# Mutational analysis of a minibinder against a DUF3090 protein

The target was a DUF3090 domain-containing protein from Microthrixaceae.

Target sequence: MSEMFDHPDDFLPGAVGDPGARVFYLQARDGHRITTLRCEKEQVLALAQFLMRLVGDEGAIEPLGELIEPVIEGFTVGNLLVSAEDADGSVLVVAEELVPESDDAPASGEPRELQVRMTAATARGFAQRAGRLLAGSRPICELCGRPMDPHGHACPRLN

Starting minibinder sequence: MSDAKYQAKITYSPEKKKRYPENPGLDIDLFPLNITPEELEEAIELFKEYFTPEQIAEYRRQVQ

Modelled complex:
């Protein structure tokens, strides 16, 4: 089954749970239609990094909402495909269902998929939100936005 | 020229992550399009632990 969001109201990463035990998600919303997929922290990081390189770090950043709870999980993400659309610089992300690798796995149906087409501004917003989520594994300096190492850091804004 | 820099496929393998704890369990395939050699080297550096030497050589060949 394939589901398509063409310029949805939101496409964002989110996380639920305590540090070290968080569950990560990708969520697309268009009005009342919401699809939420389970993923890994590293998938969020890689996706955000590729989106930012595709669209560049200069330009408008779409403000995003927050992860809508309670989470109604769709499928678990296995593959993520990221590409630019030629006509207007929009971005296409395709999330494909994780397929078991075990040779004990029963024959499964066709993997599910989610497609999201978005503007460069939305892609930058996604990457910005991902940065906030990933920095949640380490405290963020509220003044400069840098992750703090175990010893803290000299904040240039505290002169 | 086109704004497209590359296409990427990010494949998650939970078995690989469990087997190799330092590995995030991701395989990344990059398809360079209209990027400069410098931009390619930045992408390779960012994700170098995910690329084999053969992949890197192929990407370099495709980018001039």
């Amino acid at each position: 089954m394939s589901e398509m969001f063409d310029h949805p109201d939101d496409f964002l990463p989110g996380a639920v749970g305590d540090p070290g035990a968080r569950v990560f998600y990708l969520q697309a919303r268009d009005g009342h239609r919401i699809t939420t997929l389970r993923c890994e922290k590293e998938q969020v990081l890689a996706l955000a990094q590729f989106l930012m390189r595709l669209v560049g770090d200069e330009g408008a950043i779409e403000p995003l909402g927050e992860l809508i709870e309670p989470v109604i999980e769709g499928f678990t993400v296995g593959n993520l495909l990221v590409s630019a659309e030629d006509a207007d610089g929009s971005v296409l992300v395709v999330a494909e269902e994780l397929v078991p690798e075990s040779d004990d796995a029963p024959a499964s149906g066709e993997p599910r998929e989610l497609q999201v087409r978005m503007t460069a501004a939305t892609a930058r917003g996604f990457a910005q939100r991902a940065g906030r989520l990933l920095a949640g594994s380490r405290p963020i300096c509220e003044l400069c936005g840098r992750p703090m190492d175990p010893h803290g850091h000299a904040c240039p804004r505290l002169n | 020229m086109s704004d497209a820099k590359y296409q990427a496929k990010i494949t998650y393998s939970p078995e690989k992550k469990k087997r190799y704890p330092e590995n995030p369990g991701l395989d990344i395939d990059l398809f360079p399009l209209n990027i400069t050699p410098e931009e390619l080297e930045e992408a390779i550096e960012l994700f170098k632990e995910y690329f084999t030497p053969e992949q890197i050589a192929e990407y370099r060949r495709q980018v001039q």

All structures and changes in binding described here came from computation rather than experiment.

## Y6E+Y12Q

Y6E+Y12Q was strongly disfavored by the calculation relative to the starting design. In the binder's first strand, Tyr6 had packed against target Arg53 and Leu54, while Tyr12 lay against target Glu40 and Gln43 and formed a backbone hydrogen bond with Gly78. The mutant could not be placed reliably, possibly because smaller polar side chains replaced both aromatic rings.

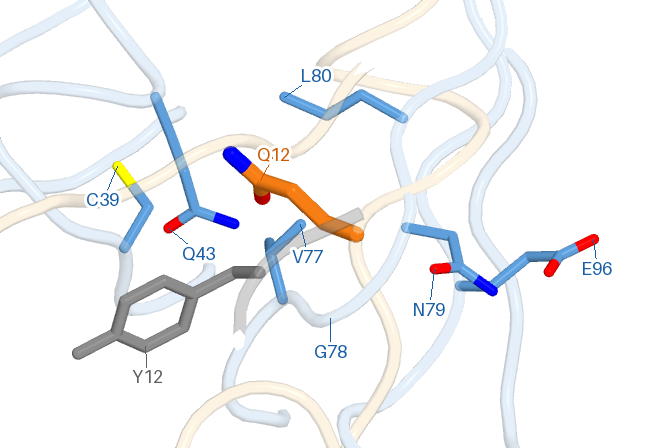
Y12Q, overlaid on the starting pose near target Gln43 and Gly78, with the old side chain gray, the new one orange and target residues blue. Each close-up shows one of several predicted models, with close polar atoms joined by dashes; the text counts only contacts that most of the models share.

## A8H+F47Y

A8H+F47Y greatly underperformed the starting design in silico. Binder Ala8 and Phe47 had both rested on target Phe50, with Phe47 also meeting target Gln49. No convincing binding mode emerged for the mutant. Both mutations added polar groups near a hydrophobic surface, where burial could be costly, but their effects were not separated.

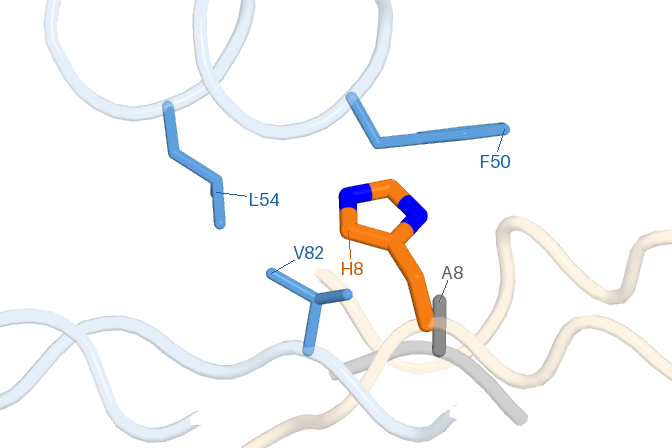
A8H beside target Phe50, Leu54 and Val82.

## Y12E+E15R

Y12E+E15R was expected to reduce affinity sharply, and the starting design was retained. Binder Glu15 had sat near the like-charged target Glu101, so arginine there was chemically plausible. At binder position 12, however, an acid replaced the ring that had packed against target Glu40, perhaps introducing repulsion. The modelled complex was too uncertain to confirm this.

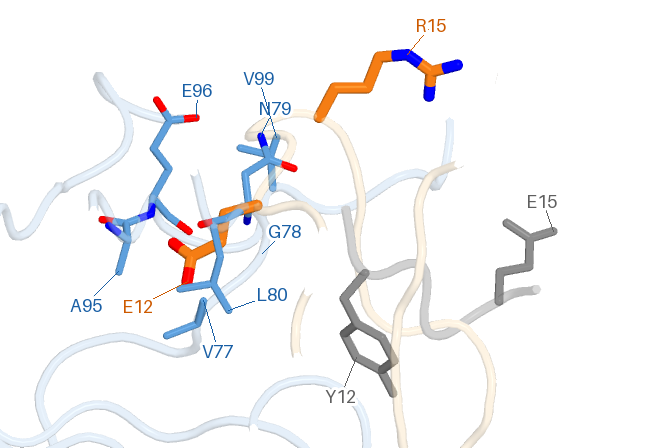
Y12E+E15R, overlaid on the starting pose near target Gly78, Asn79 and Glu96.

## A4Y+A8L

The calculation strongly favored A4Y+A8L, which became the best design so far. Binder Leu8 kept alanine's backbone hydrogen bond to target Val82 and its contact with Phe50, and also reached Leu54, suggesting better filling of this hydrophobic patch. Whereas binder Ala4 had only grazed the target, Tyr4 packed against its Ser83, Ala84, Glu85 and Leu92 and hydrogen-bonded to Arg117. Binder Lys5 also gained a salt bridge to target Asp86. This mutant alone could not apportion the benefit.

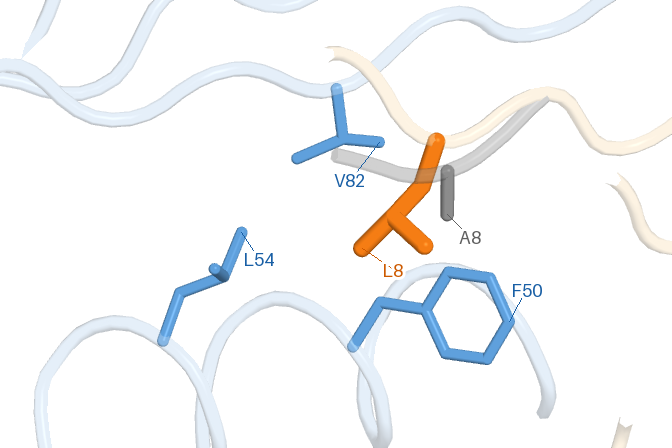
A8L with target Phe50, Leu54 and Val82.

## L26R

L26R, added to A4Y+A8L, was heavily disfavored by the calculation. Leu26, in the binder's second strand, had packed against target Glu42 and Gln43, whereas arginine merely brushed Ala46. Binder Lys17 lost its salt bridge to target Glu40, and binder Pro24 its contact with Glu42. Despite the nearby acids, compact packing appeared to suit this position better than positive charge.

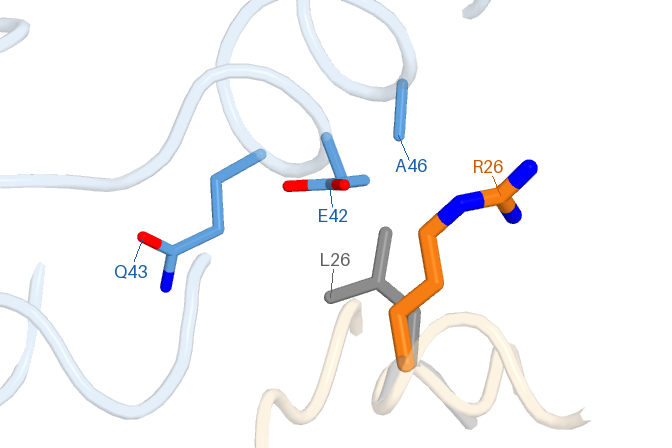
L26R near target Glu42, Gln43 and Ala46.

## L8Q+I28R

A large reduction in affinity was expected for L8Q+I28R. Binder Leu8 had covered target Phe50 and Leu54, and binder Ile28 had also contacted Phe50. The mutant had no dependable pose, consistent with a hydrophobic patch that accommodated polar or charged side chains poorly, although either mutation could have been responsible.

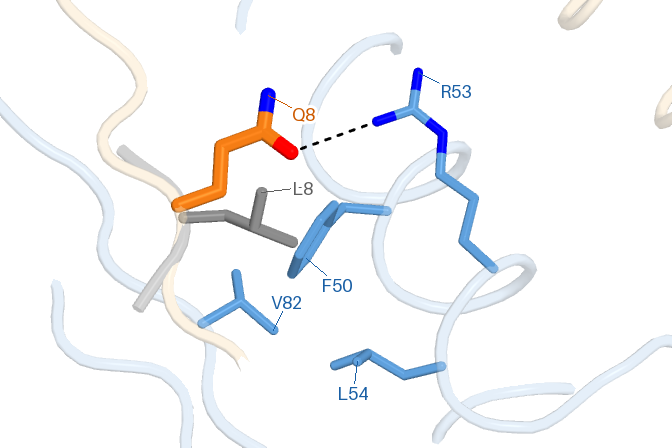
L8Q among target Phe50, Arg53, Leu54 and Val82.

## Y12N+S13N

Y12N+S13N underperformed the best design so far in silico. Binder Asn12 lost tyrosine's packing against target Glu40 and Gln43 and scarcely reached Gly78, while binder Asn13 lost serine's marginal contact with target Glu101. Contacts from binder Pro14 to target Leu98 and from binder Lys17 to target Glu40 also disappeared, suggesting that the whole segment had loosened.

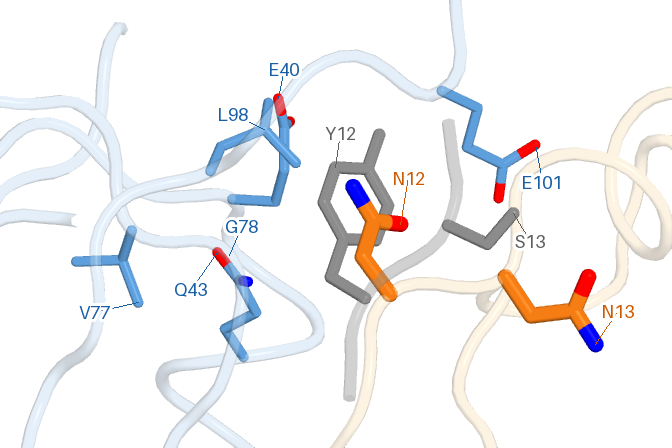
Y12N+S13N near target Glu40, Gln43, Gly78 and Glu101.

## Q7F

Q7F left predicted affinity essentially unchanged and was not carried forward. Binder Gln7 had contacted target Leu81 and hydrogen-bonded to Ser83. Phenylalanine spread across target Leu81, Val82, Ser83 and Leu92, and binder Tyr6 and Ser13 gained hydrogen bonds to the target. Why these additions brought no advantage was unclear.

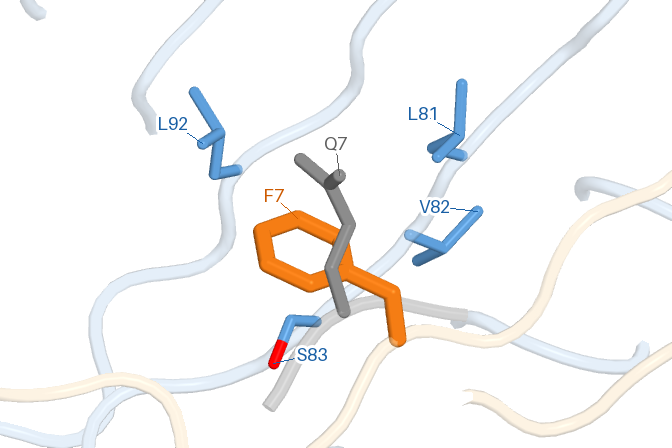
Q7F alongside target Leu81, Val82, Ser83 and Leu92.

## Y12H

The calculation disfavored Y12H. Histidine preserved the packing against target Glu40 and Gln43 and the backbone hydrogen bond with Gly78, so lost contacts did not explain the result. A preference for the larger tyrosine ring would fit all the replacements made at binder position 12, though only this one was tested alone.

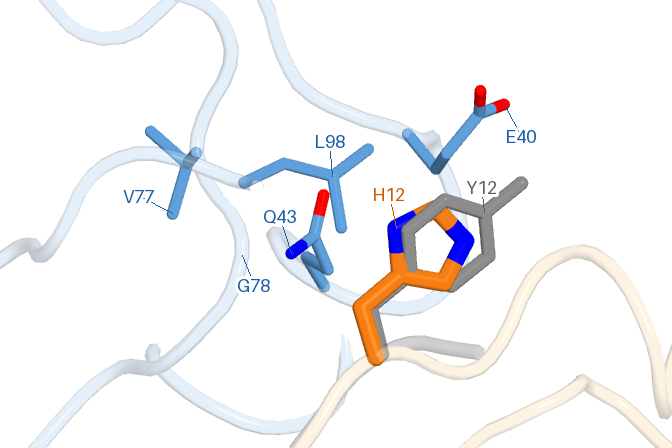
Y12H with target Glu40, Gln43, Gly78 and Leu98.

## P24G

P24G was expected to enhance affinity and joined A4Y+A8L in the best design so far. Pro24, in a binder loop, had packed against target Glu42, which glycine hardly touched. The contacts therefore offered no explanation, although glycine's greater backbone freedom may have relieved strain in the loop.

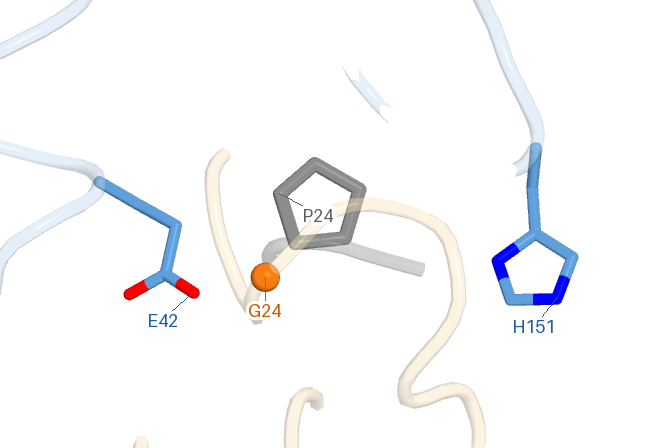
P24G near target Glu42 and His151.

## T11N+Y50Q

Against A4Y+A8L+P24G, the T11N+Y50Q mutant underperformed in silico. Binder Asn11 lost threonine's hydrogen bond to target Asn79. In the binder's second helix, Tyr50 had hydrogen-bonded to target Gln49 and packed against target Phe50 and Arg53, but glutamine retained only the Phe50 contact. Either loss could have contributed.

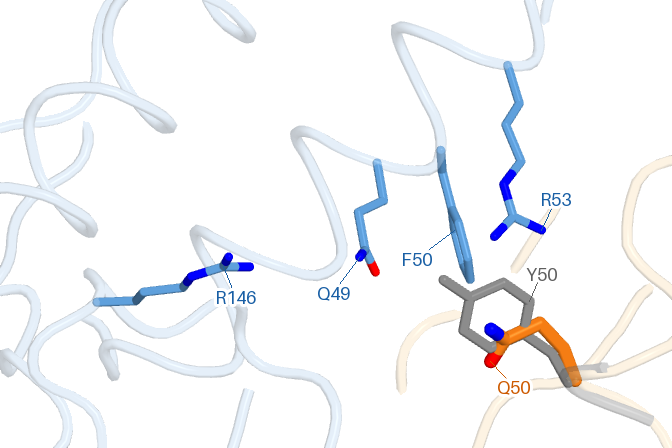
Y50Q beside target Gln49, Phe50 and Arg53.

## K17L

K17L was expected to reduce affinity substantially. Lys17, in the binder's first helix, had formed salt bridges with target Glu40 and Glu42, whereas leucine made no persistent contact. As a single mutation, it pointed to the value of a positive charge facing this acidic pair.

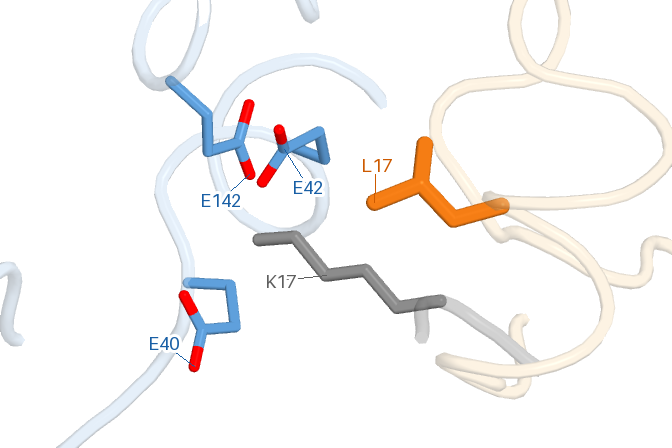
K17L with target Glu40, Glu42 and Glu142.

## I10L

I10L was disfavored by the calculation. At binder position 10, both isomers packed against target Ala46, Phe50 and Leu80 and formed a backbone hydrogen bond with Leu80. Binder Tyr50, however, lost contact with target Arg53. Isoleucine's β-branched shape may have better supported the strand and the packing around it.

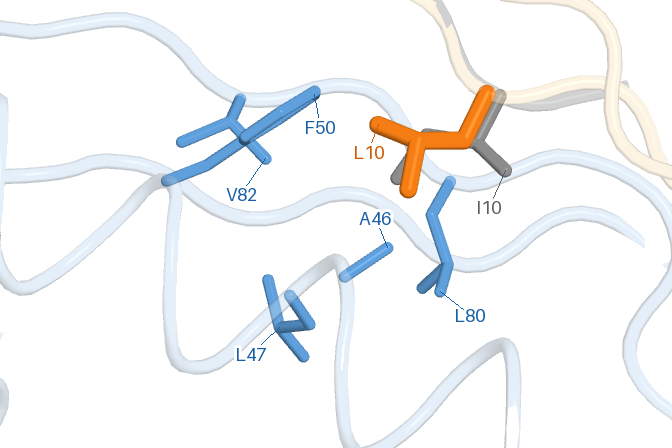
I10L among target Ala46, Phe50 and Leu80.

## M1N+Y4A

M1N+Y4A outperformed the best design so far in silico, and both mutations were kept. Restoring binder Ala4 gave up close packing against target Ser83, Ala84, Glu85 and Leu92. Binder Asn1 only grazed Glu85, while Met1 had made no lasting contact.

Elsewhere, binder Ser2 and Asp3 gained hydrogen bonds to target Glu85, and Asp3 also bonded to the backbone of target Asp86, although binder Gln7 lost its bond to target Ser83. The N-terminus apparently found an alternative, polar fit that could not be credited to either mutation alone.

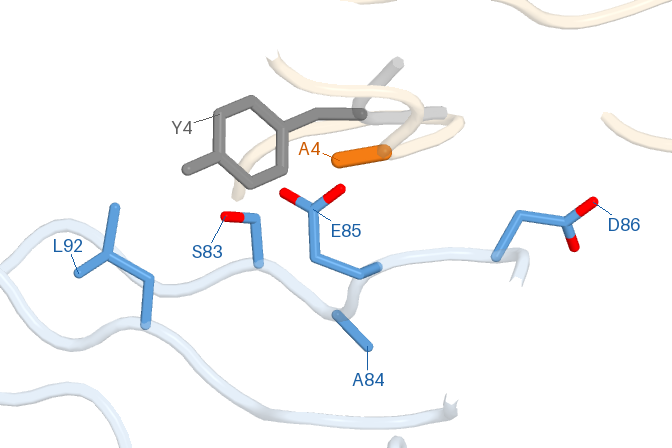
Y4A alongside target Ser83, Ala84, Glu85 and Asp86.

## N1K+K5Y

Relative to the design carrying M1N+A8L+P24G, the calculation strongly disfavored N1K+K5Y. Neither new residue held a stable contact with the target. The salt bridge from binder Lys5 to target Asp86 vanished, as did the hydrogen bonds from binder Asp3 to target Glu85 and Asp86. Lys5 may have anchored the N-terminus, but an effect of N1K could not be excluded.

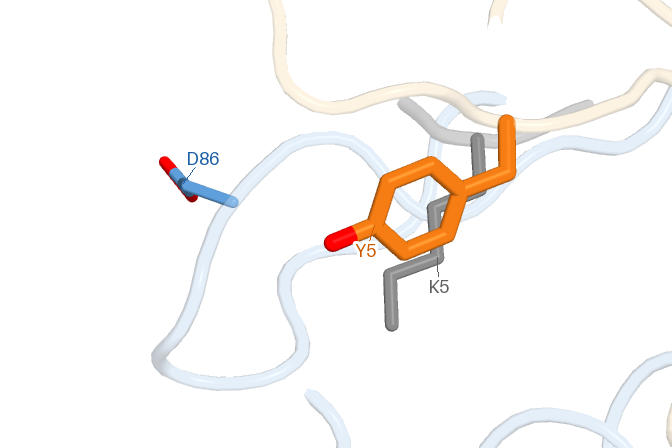
K5Y near target Asp86.

## L8M+E15F

L8M+E15F performed about as well in silico as the best design so far and was not adopted. Binder Met8 kept the contact with target Phe50 and the backbone bond to Val82 but no longer packed against Leu54. Binder Phe15 removed a like charge near target Glu101 without forming a lasting contact. The two effects may have been small or may have cancelled.

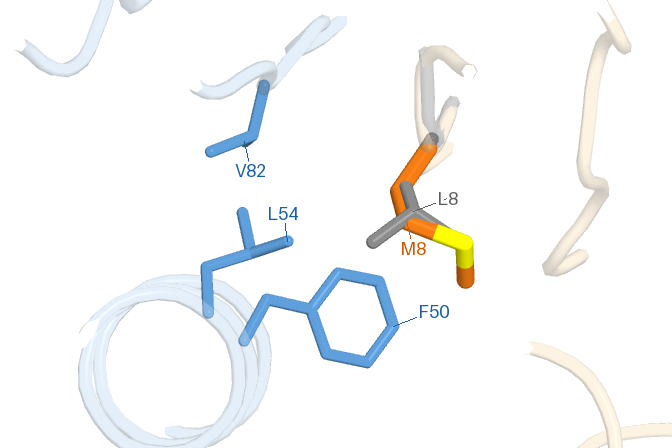
L8M with target Phe50, Leu54 and Val82.

## M1N+A8L+P24G

The best design overall carried M1N+A8L+P24G, position 4 having returned to alanine. The calculation strongly favored it over the starting design, and its interface was predicted with confidence.

Final sequence: NSDAKYQLKITYSPEKKKRYPENGGLDIDLFPLNITPEELEEAIELFKEYFTPEQIAEYRRQVQ

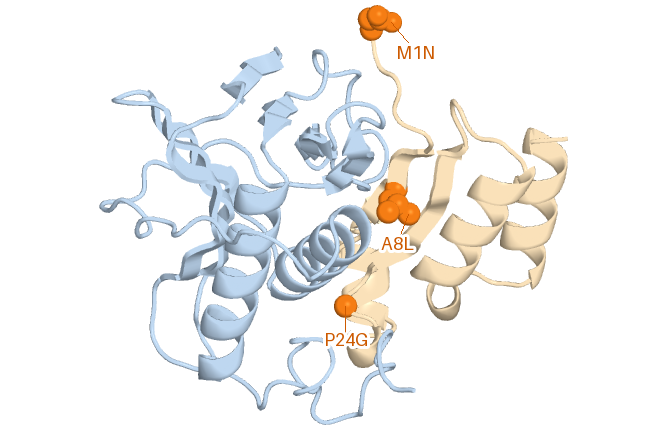
The final complex, with the target pale blue, the binder pale orange and side chains differing from the start as orange spheres.

The predictions favored a binder strand paired through the backbones of positions 8, 10 and 12 with target Val82, Leu80 and Gly78. The preferred side chains were a sizeable hydrophobic one at 8 (leucine, or possibly methionine), isoleucine at 10 and tyrosine at 12. Binder Tyr6, Ile28, Phe47 and Tyr50 completed the cover over target Phe50, Arg53 and Leu54, though none was mutated alone.

Around this core, the predictions favored binder Lys17 facing target Glu40 and Glu42, with leucine at binder position 26 and glycine at 24. At the other end, they favored binder Lys5 and a polar N-terminus beside target Glu85 and Asp86. Binder position 7 accepted glutamine or phenylalanine. The changes to avoid, by these calculations, were adding polar or charged groups against target Phe50, shrinking binder Tyr12, removing the salt-bridging lysines and replacing binder Leu26 with arginine.